Engineer: The target is a cupin from Bacillaceae, possibly one domain of a larger protein. Its sequence is: MEIKSLSEYQEFSETSFKKQIIFQKQESVVFKLNFMPGQALPLHKHPGTQVYLLVLEGVGEVQLEEEKKKVTTGDVIHVDGDELFAFANTGDTKTSLYVFLNKIPDERYAKNI

The starting design is a 92-residue helical minibinder: SREEKERIVREFLERLRELLSQPNPDYEEVRRLIDEFVDKHPEAMDVLAEMIKAMPKEERERIKKGLEKLFINLPWGIENALIILSILMAAQ

This is the structural model for those sequences.
């Protein structure tokens, strides 16, 4: 059993968003993304995975392919990893996301390299 | 020193431009270059952001497009490249 406090995952930078790994298991990773106002996570994808996000603090805008939608504290979001996803902190305060990435790459990506 | 950080960043950007300008870029090598820079020189990230802002707009756009192609070719191990692209986007 592992217990961690999110208060320990509060790293922010004026230069770029921060990603802090909370849990890493063979098929999944849990991490926190921390954004100062105006920072963004560019469009990208994680093929073969399912992505679950919780807006822990703040507000922002998610993008799935061409569709954009505003999100706020307490919103939960599911994204299919085969689709392009982006996020921007559109507010004037800090924003953080709790992210669970499930079904990380199959045996093709699980090989030691 | 600030001057040493500027040299480190200049060398990184020159090599990055060189790799991305090839007709068939080696995206694994681009990823390794970015990882090495971020891992070895985290203290130079502020200087990188400043020098990106000072760079000609056309050059920033070429690098942005090159990194976007990296994400198509390498869907994994791109965290540091996402950070670099986020800095380029902020510079507009």
């Amino acid at each position: 059993m592992e217990i961690k406090s999110l208060s320990e995952y509060q790293e922010f930078s004026e230069t770029s968003f921060k990603k802090q790994i909370i849990f890493q298991k063979q098929e999944s990773v849990v991490f926190k993304l921390n954004f100062m106002p105006g920072q963004a996570l560019p469009l990208h994808k994680h093929p073969g995975t399912q992505v679950y996000l919780l807006v822990l603090e703040g507000v922002g805008e998610v993008q799935l392919e061409e569709e954009k939608k505003k999100v706020t504290t307490g919103d939960v979001i599911h994204v299919d990893g085969d689709e392009l996803f982006a996020f921007a902190n559109t507010g004037d305060t800090k924003t953080s996301l709790y992210v669970f990435l499930n079904k990380i790459p199959d045996e093709r990506y699980a090989k030691n390299i | 020193s600030r001057e040493e950080k500027e040299r480190i960043v200049r060398e990184f950007l020159e090599r990055l431009r060189e790799l991305l300008s090839q007709p068939n870029p080696d995206y694994e090598e681009v990823r390794r270059l970015i990882d090495e820079f971020v891992d070895k020189h985290p203290e130079a990230m502020d200087v990188l952001a400043e020098m990106i802002k000072a760079m000609p707009k056309e050059e920033r756009e070429r690098i942005k497009k090159g990194l976007e192609k990296l994400f198509i070719n390498l869907p994994w191990g791109i965290e540091n490249a996402l950070i670099i692209l986020s800095i380029l986007m902020a510079a507009q």

What is the site like?

Analyst: It is mostly loops and strands. The binder's fifth helix lies across target F17, P42 and H44, while the loop before that helix reaches target H46 and P47. Nothing here has been made or assayed, so every structure and binding effect is a prediction.

Engineer: Each mutant is compared with the parent, the best design so far. What happens with K5Q, R60K, P75G and L82Q?

Analyst: A large predicted loss, with no reliable pose. In the parent, binder K5 and R60 make no lasting contact, P75 rests on target P47, and L82 sits against target L41, P42 and H44. Glycine may loosen the loop and glutamine may suit that largely nonpolar patch poorly, but their effects cannot be separated.

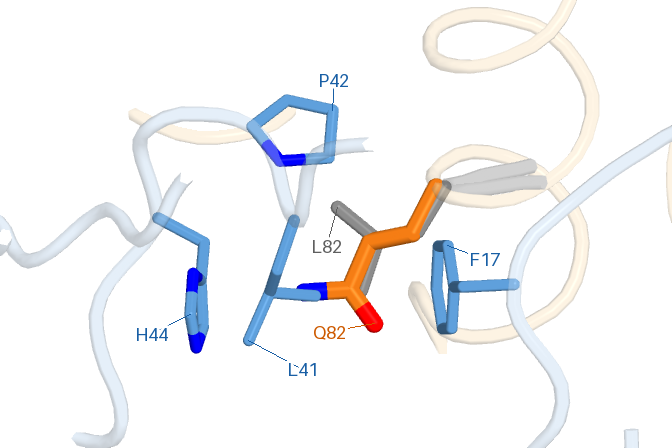
Binder replacement L82Q beside target F17, L41, P42 and H44, with the old side chain gray, the new one orange and target residues blue. Each close-up shows one of several predicted models, with close polar atoms joined by dashes; a bond that most other predictions lack is treated as absent in the text.

Engineer: How about K53R, I83K, S86A and M89N?

Analyst: Computed binding goes down sharply, and the placement is uncertain. Binder K53 has no stable contact, but I83, S86 and M89 in helix 5 cover target F17 and P42 between them. Putting a charge and an amide against those nonpolar rings is a plausible cost.

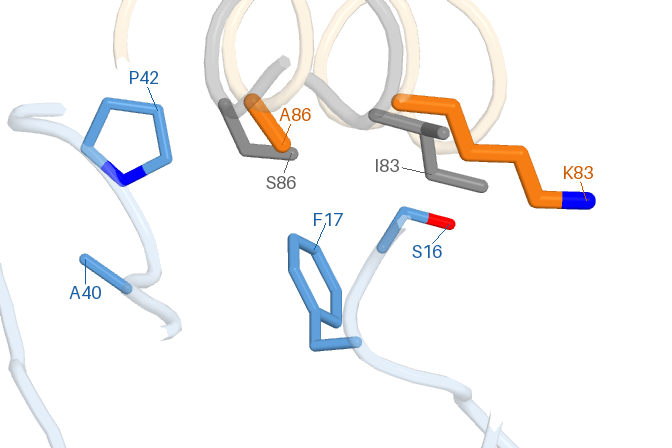
Binder S86A and I83K near target S16, F17 and P42.

Engineer: And M45Q, F71M, E79Q and L82F?

Analyst: That mutant is much less likely to bind, by the model, which finds no convincing pose. Binder M45 and F71 only graze the target in the parent. Glutamine at 79 gives up the charge that pairs with target K19, and phenylalanine may fit less well where L82 sits.

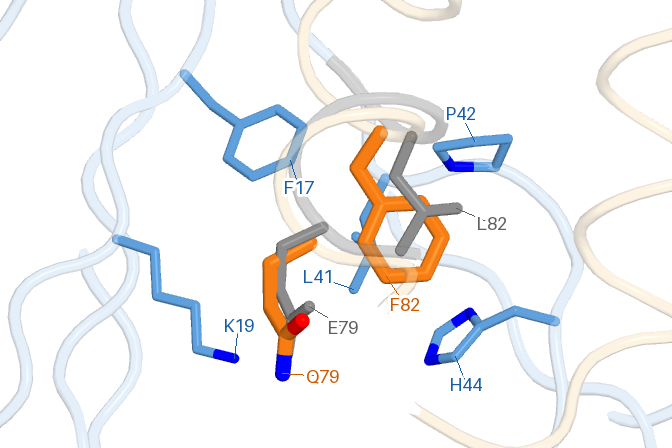
Binder L82F and E79Q with target K19, L41, P42 and H44.

Engineer: What do I78L and E79R do?

Analyst: The pair is expected to reduce affinity greatly. No dependable complex emerges, but arginine would turn the salt bridge with target K19 into a meeting of like charges. Reshaping binder I78, which leans on target H44, could also contribute.

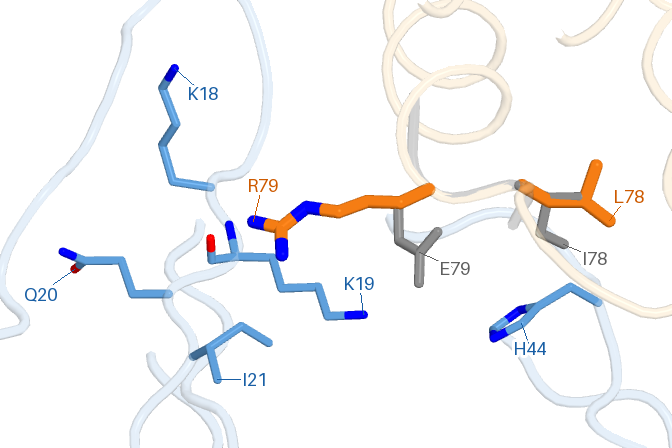
Binder E79R and I78L laid onto the parent's pose, near target K19 and H44.

Engineer: What about L85I and S86I, both in helix 5?

Analyst: Computed binding falls steeply, leaving the pose unresolved. Both parent residues touch target P42, and S86 also meets target F17. Isoleucine branches close to the backbone, so it may crowd a spot where serine fits.

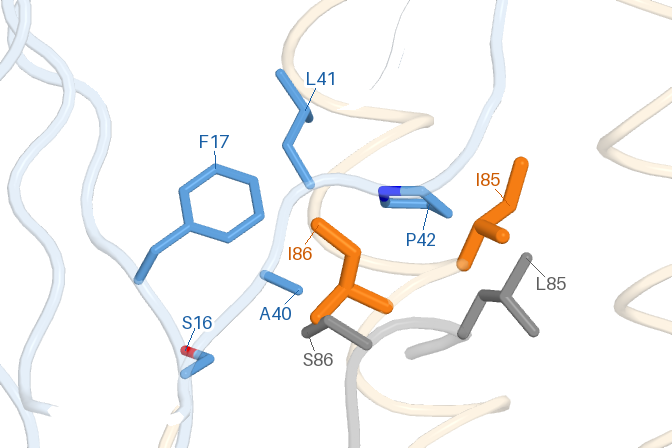
Binder S86I and L85I next to target F17 and P42.

Engineer: How does P75D with I87V fare?

Analyst: It gives a predicted loss, again without a trustworthy pose. Aspartate brings a charge to where binder P75 meets the nonpolar ring of target P47. Valine shortens binder I87, which lies against target T15 and S16. Either could weaken the packing.

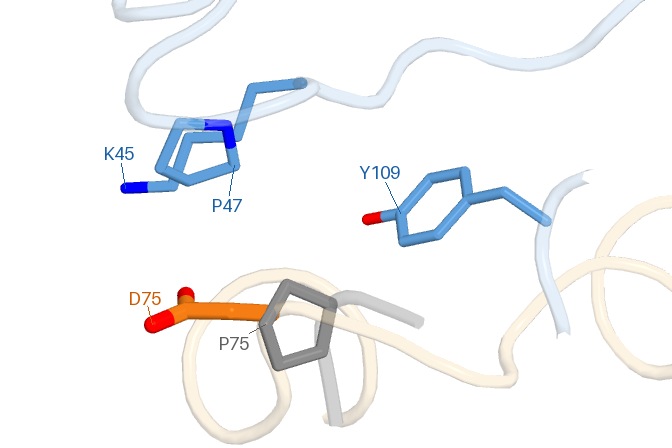
Binder P75D near target K45, P47 and Y109.

Engineer: Suppose the replacements are F71Y and I78R.

Analyst: The model rates binding far less likely and cannot settle on an arrangement. Tyrosine adds a hydroxyl to a helix 4 residue that only brushes target L43. Arginine puts a long, charged chain where binder I78 meets target H44, perhaps awkwardly near the positive target K45.

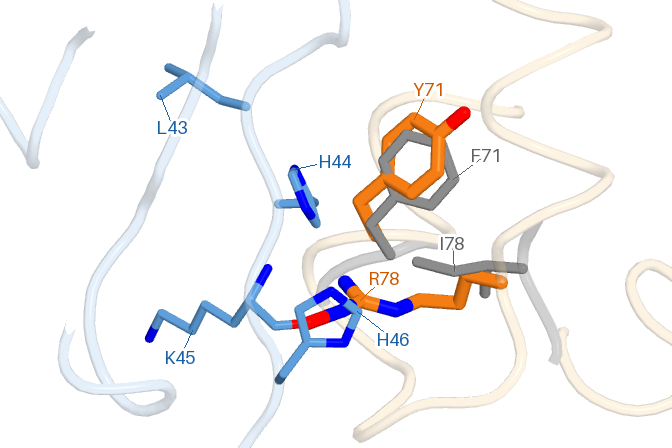
Binder I78R and F71Y alongside target L43, H44 and K45.

Engineer: What comes of A49Q, P75F, W76L and S86W?

Analyst: A heavy predicted loss, with no clear docking. Binder W76 packs against target H46, T49 and L101, a spread that leucine probably cannot cover. Meanwhile, large rings arrive at binder 75 and 86, where smaller residues already touch the target. Binder A49 has only a glancing contact with target T15.

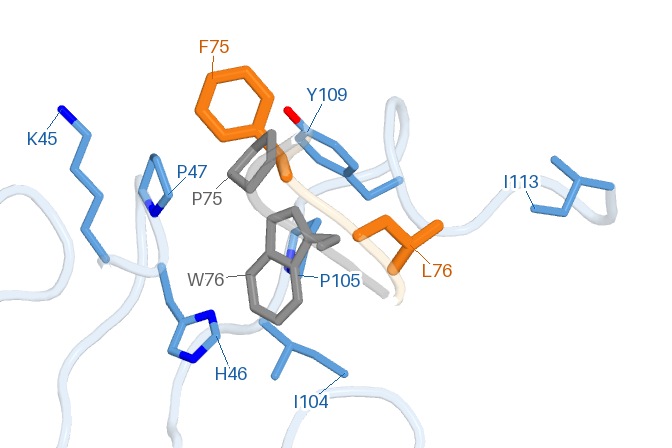
Binder W76L and P75F laid onto the parent's pose, near target H46, P47 and I104.

Engineer: And D46N with A49I, in helix 3?

Analyst: They are expected to reduce affinity markedly, and the pose is in doubt. Binder D46 hydrogen-bonds to target T15, though asparagine could in principle do so too. Isoleucine might crowd that same threonine, but the contacts offer no firm explanation.

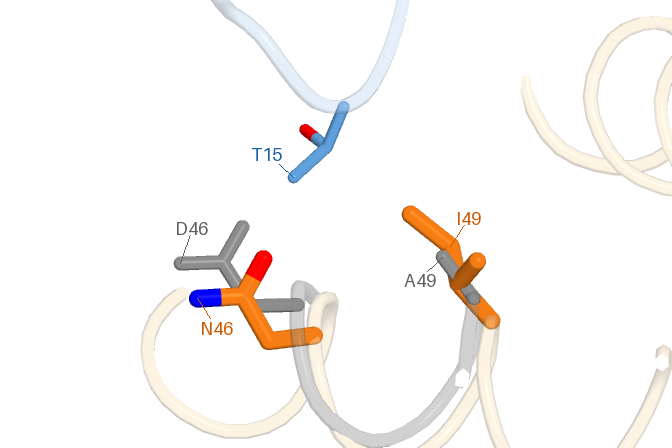
Binder A49I and D46N beside target T15.

Engineer: What about D46E and E79D?

Analyst: A predicted gain, so this mutant becomes the parent. Binder E46 gives up the hydrogen bond and just skims target T15, while D79 keeps both the packing and the salt bridge with target K19. The shorter acid may hold that pairing with less flexibility, although the contacts show no obvious source of the gain.

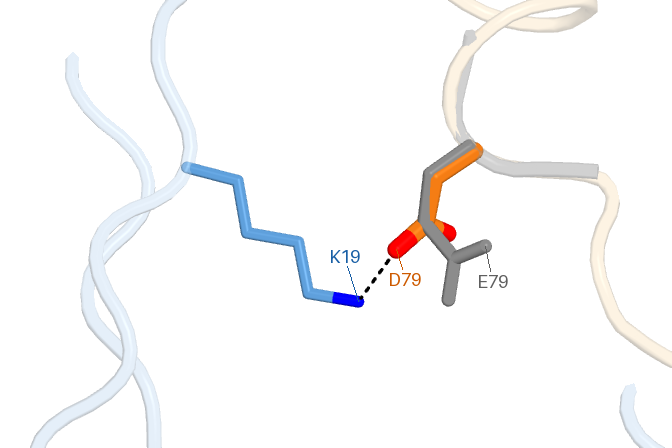
Binder E79D with target K19.

Engineer: On that parent, what do S86F and M89W do?

Analyst: Computed binding drops a long way, and no pose is credible. Both binder positions already touch target P42, and 86 also faces target F17. Two bulky aromatics may hold the helix away from that surface.

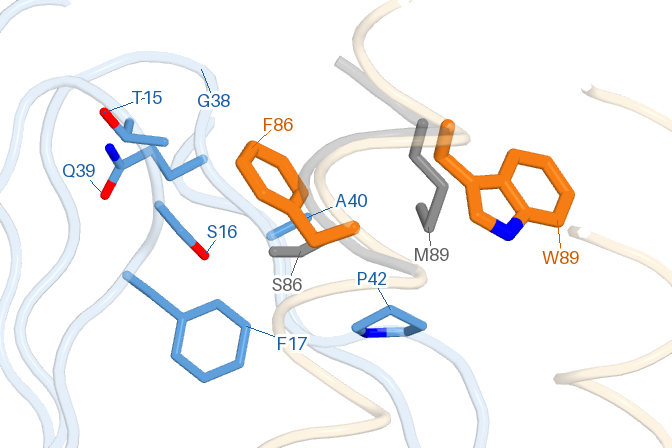
Binder S86F and M89W near target F17, A40 and P42.

Engineer: How about P75V, D79W, L85A and S86I?

Analyst: This mutant is far less likely to bind, by the model, and its position is unreliable. Tryptophan removes the acid facing target K19, alanine offers target P42 less surface, and isoleucine again enlarges binder 86. Valine also alters the loop at target P47, so there are several possible causes.

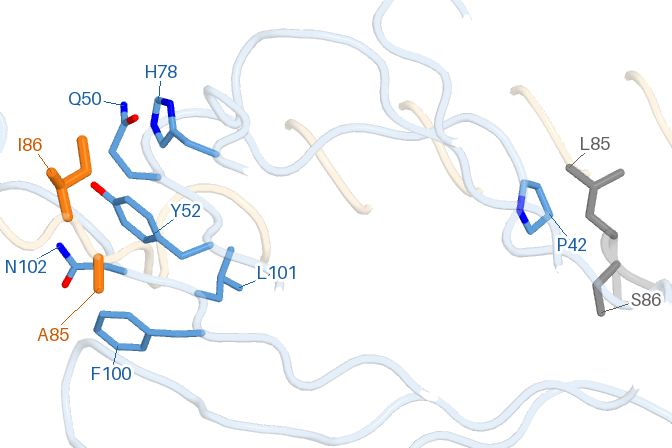
Binder S86I and L85A laid onto the parent's pose, with target residues including P42, Y52 and F100.

Engineer: What happens with F71L and I83V?

Analyst: Computed binding goes up substantially, and both are carried forward. Binder V83 packs against target F17, as isoleucine does. The light touch of binder 71 shifts from target L43 and H44 to P42 and L43. Smaller nonpolar side chains may let the binder seat better, but such similar contacts do not explain so large a change.

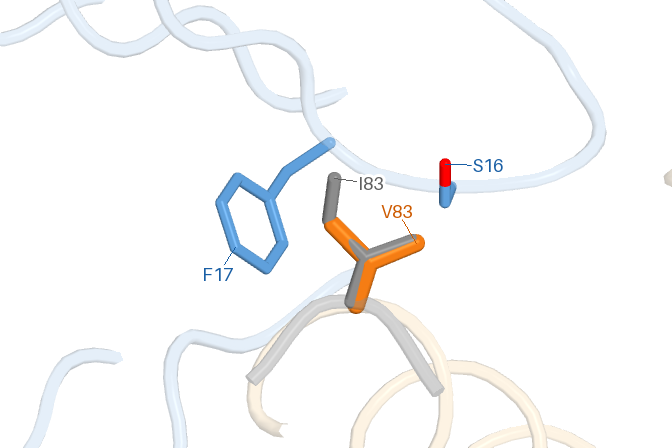
Binder I83V beside target S16 and F17.

Engineer: And M45Q, E46L, L82V and L85V?

Analyst: A large predicted loss. Binder Q45 loses its faint contact with target T15, while L46 still grazes it and V85 stays on target P42. Binder V82 meets target F17 and P42 but no longer L41 or H44. Binder A49 and L71 pick up packing, yet W76, I78 and V83 lose their contacts with target H46, H44 and F17, respectively. Valine may be too short at 82 to keep the helix seated as before.

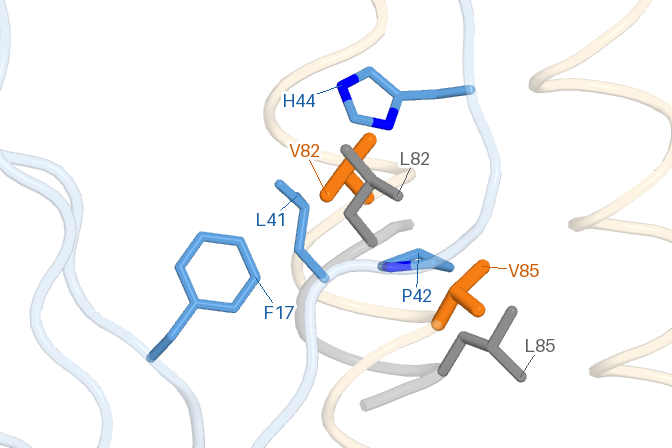
Binder L82V and L85V with target F17, L41, P42 and H44.

Engineer: What about K5Q, L71V, P75A and G77Y?

Analyst: These are expected to enhance affinity, and all four enter the parent. Where glycine has no persistent contact, binder Y77 packs against target P105, D106, R108 and Y109 and hydrogen-bonds to D106. Binder A75 stays on target P47 and adds a backbone hydrogen bond to target H46. Binder Q5 remains off the interface, and V71 brushes target L43.

Elsewhere, binder I72 gains target L84 and W76 gains target I104, while I78 leaves target H44 and L82 leaves target L41. The new loop contacts plausibly outweigh those losses, though no single replacement can take the credit.

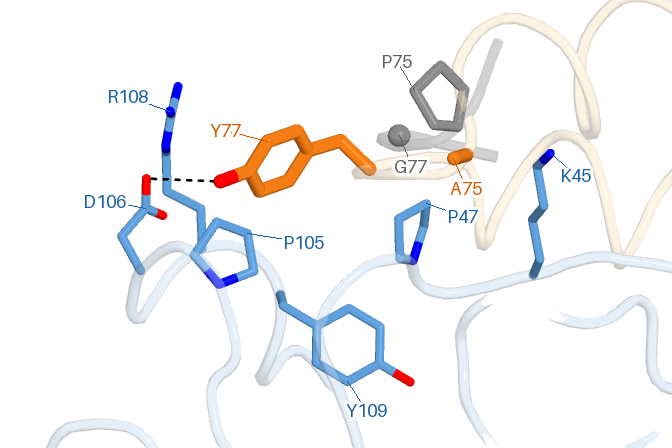
Binder P75A and G77Y near target P47, P105, D106, R108 and Y109.

Engineer: How do W76M and L82Q fare?

Analyst: Computed binding goes down severely. The parent's W76 spans target H46, P47, T49, I104, P105 and Y109, whereas methionine holds no lasting contact. The hydrogen bonds from binder A75 and Y77 vanish too, as does Y77's packing on target P105, suggesting that the broad ring anchors the loop. Binder Q82 trades packing on target P42 and H44 for packing on L41 and a hydrogen bond to H44, which does not rescue the mutant.

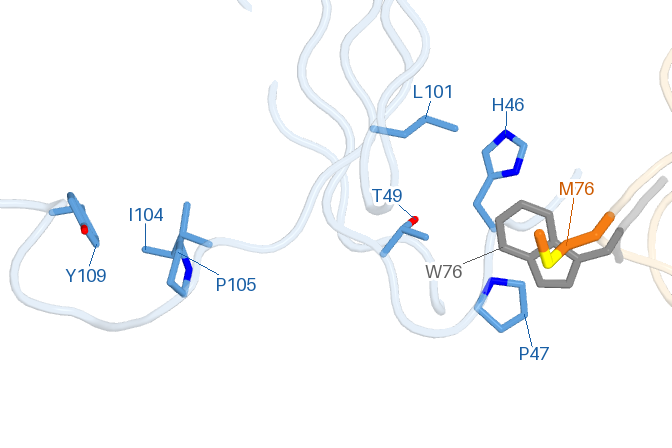
Binder W76M among target H46, P47, T49, I104, P105 and Y109.

Engineer: And V83I with L85H?

Analyst: The model makes this mutant much less likely to bind. Binder V83 touches target F17 and I113, but I83 keeps neither, and H85 lies on target S16 and F17 instead of P42. Binder W76 also loses target P47, and Y77 its packing on target P105 and D106. The binder appears to shift. Isoleucine at 83 does reach F17 in earlier parents, so the more polar histidine may be involved.

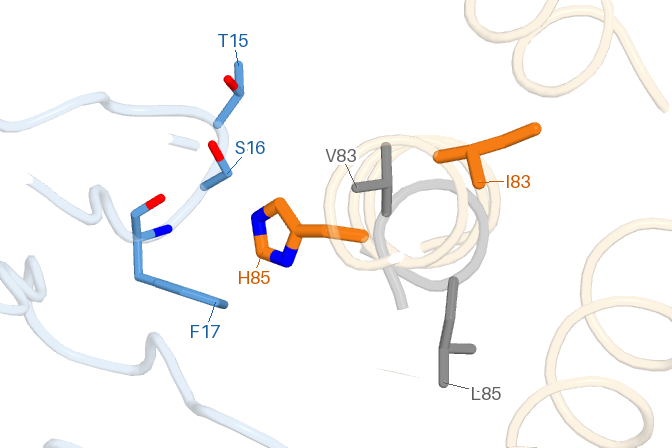
Binder L85H and V83I near target T15, S16 and F17, with the parent laid onto the mutant's pose.

Engineer: Which design is best overall?

Analyst: The one carrying K5Q, D46E, F71V, P75A, G77Y, E79D and I83V. It shows a large predicted gain over the start, with a confidently modelled interface. Its sequence is: SREEQERIVREFLERLRELLSQPNPDYEEVRRLIDEFVDKHPEAMEVLAEMIKAMPKEERERIKKGLEKLVINLAWYIDNALVILSILMAAQ

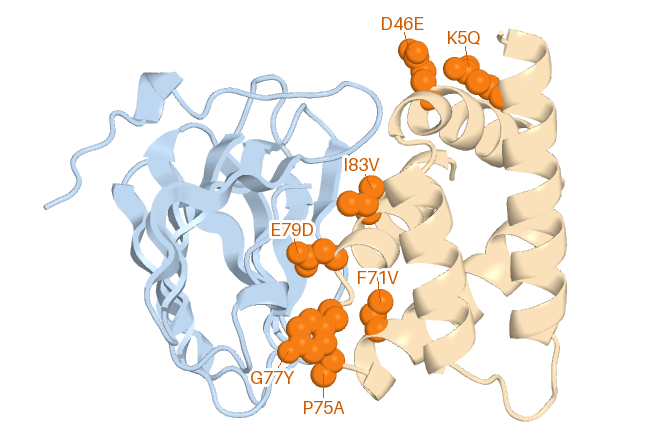
The whole final complex, with the target pale blue, the binder pale orange and side chains that differ from the start as orange spheres.

Engineer: So what does this target want from a binder?

Analyst: The predictions favor an aromatic loop beside a close-fitting helix. In the loop, binder W76 supplies a broad ring against target H46, P47 and I104, Y77 offers a ring and a hydrogen bond around target D106, and a small A75 bonds through its backbone to target H46. The helix needs an acid at 79 for target K19, leucines at 82 and 85 for target P42, a compact nonpolar residue at 83 for target F17, and a small serine at 86 between those two rings. Binder I72, I87 and M89 add nonpolar packing at the edges.

The predictions disfavor shrinking binder 76, removing or reversing the charge at 79, adding bulk at 86, and putting polar side chains at 82, 83 or 85. Every mutant combines replacements, so these preferences are inferred from patterns across them.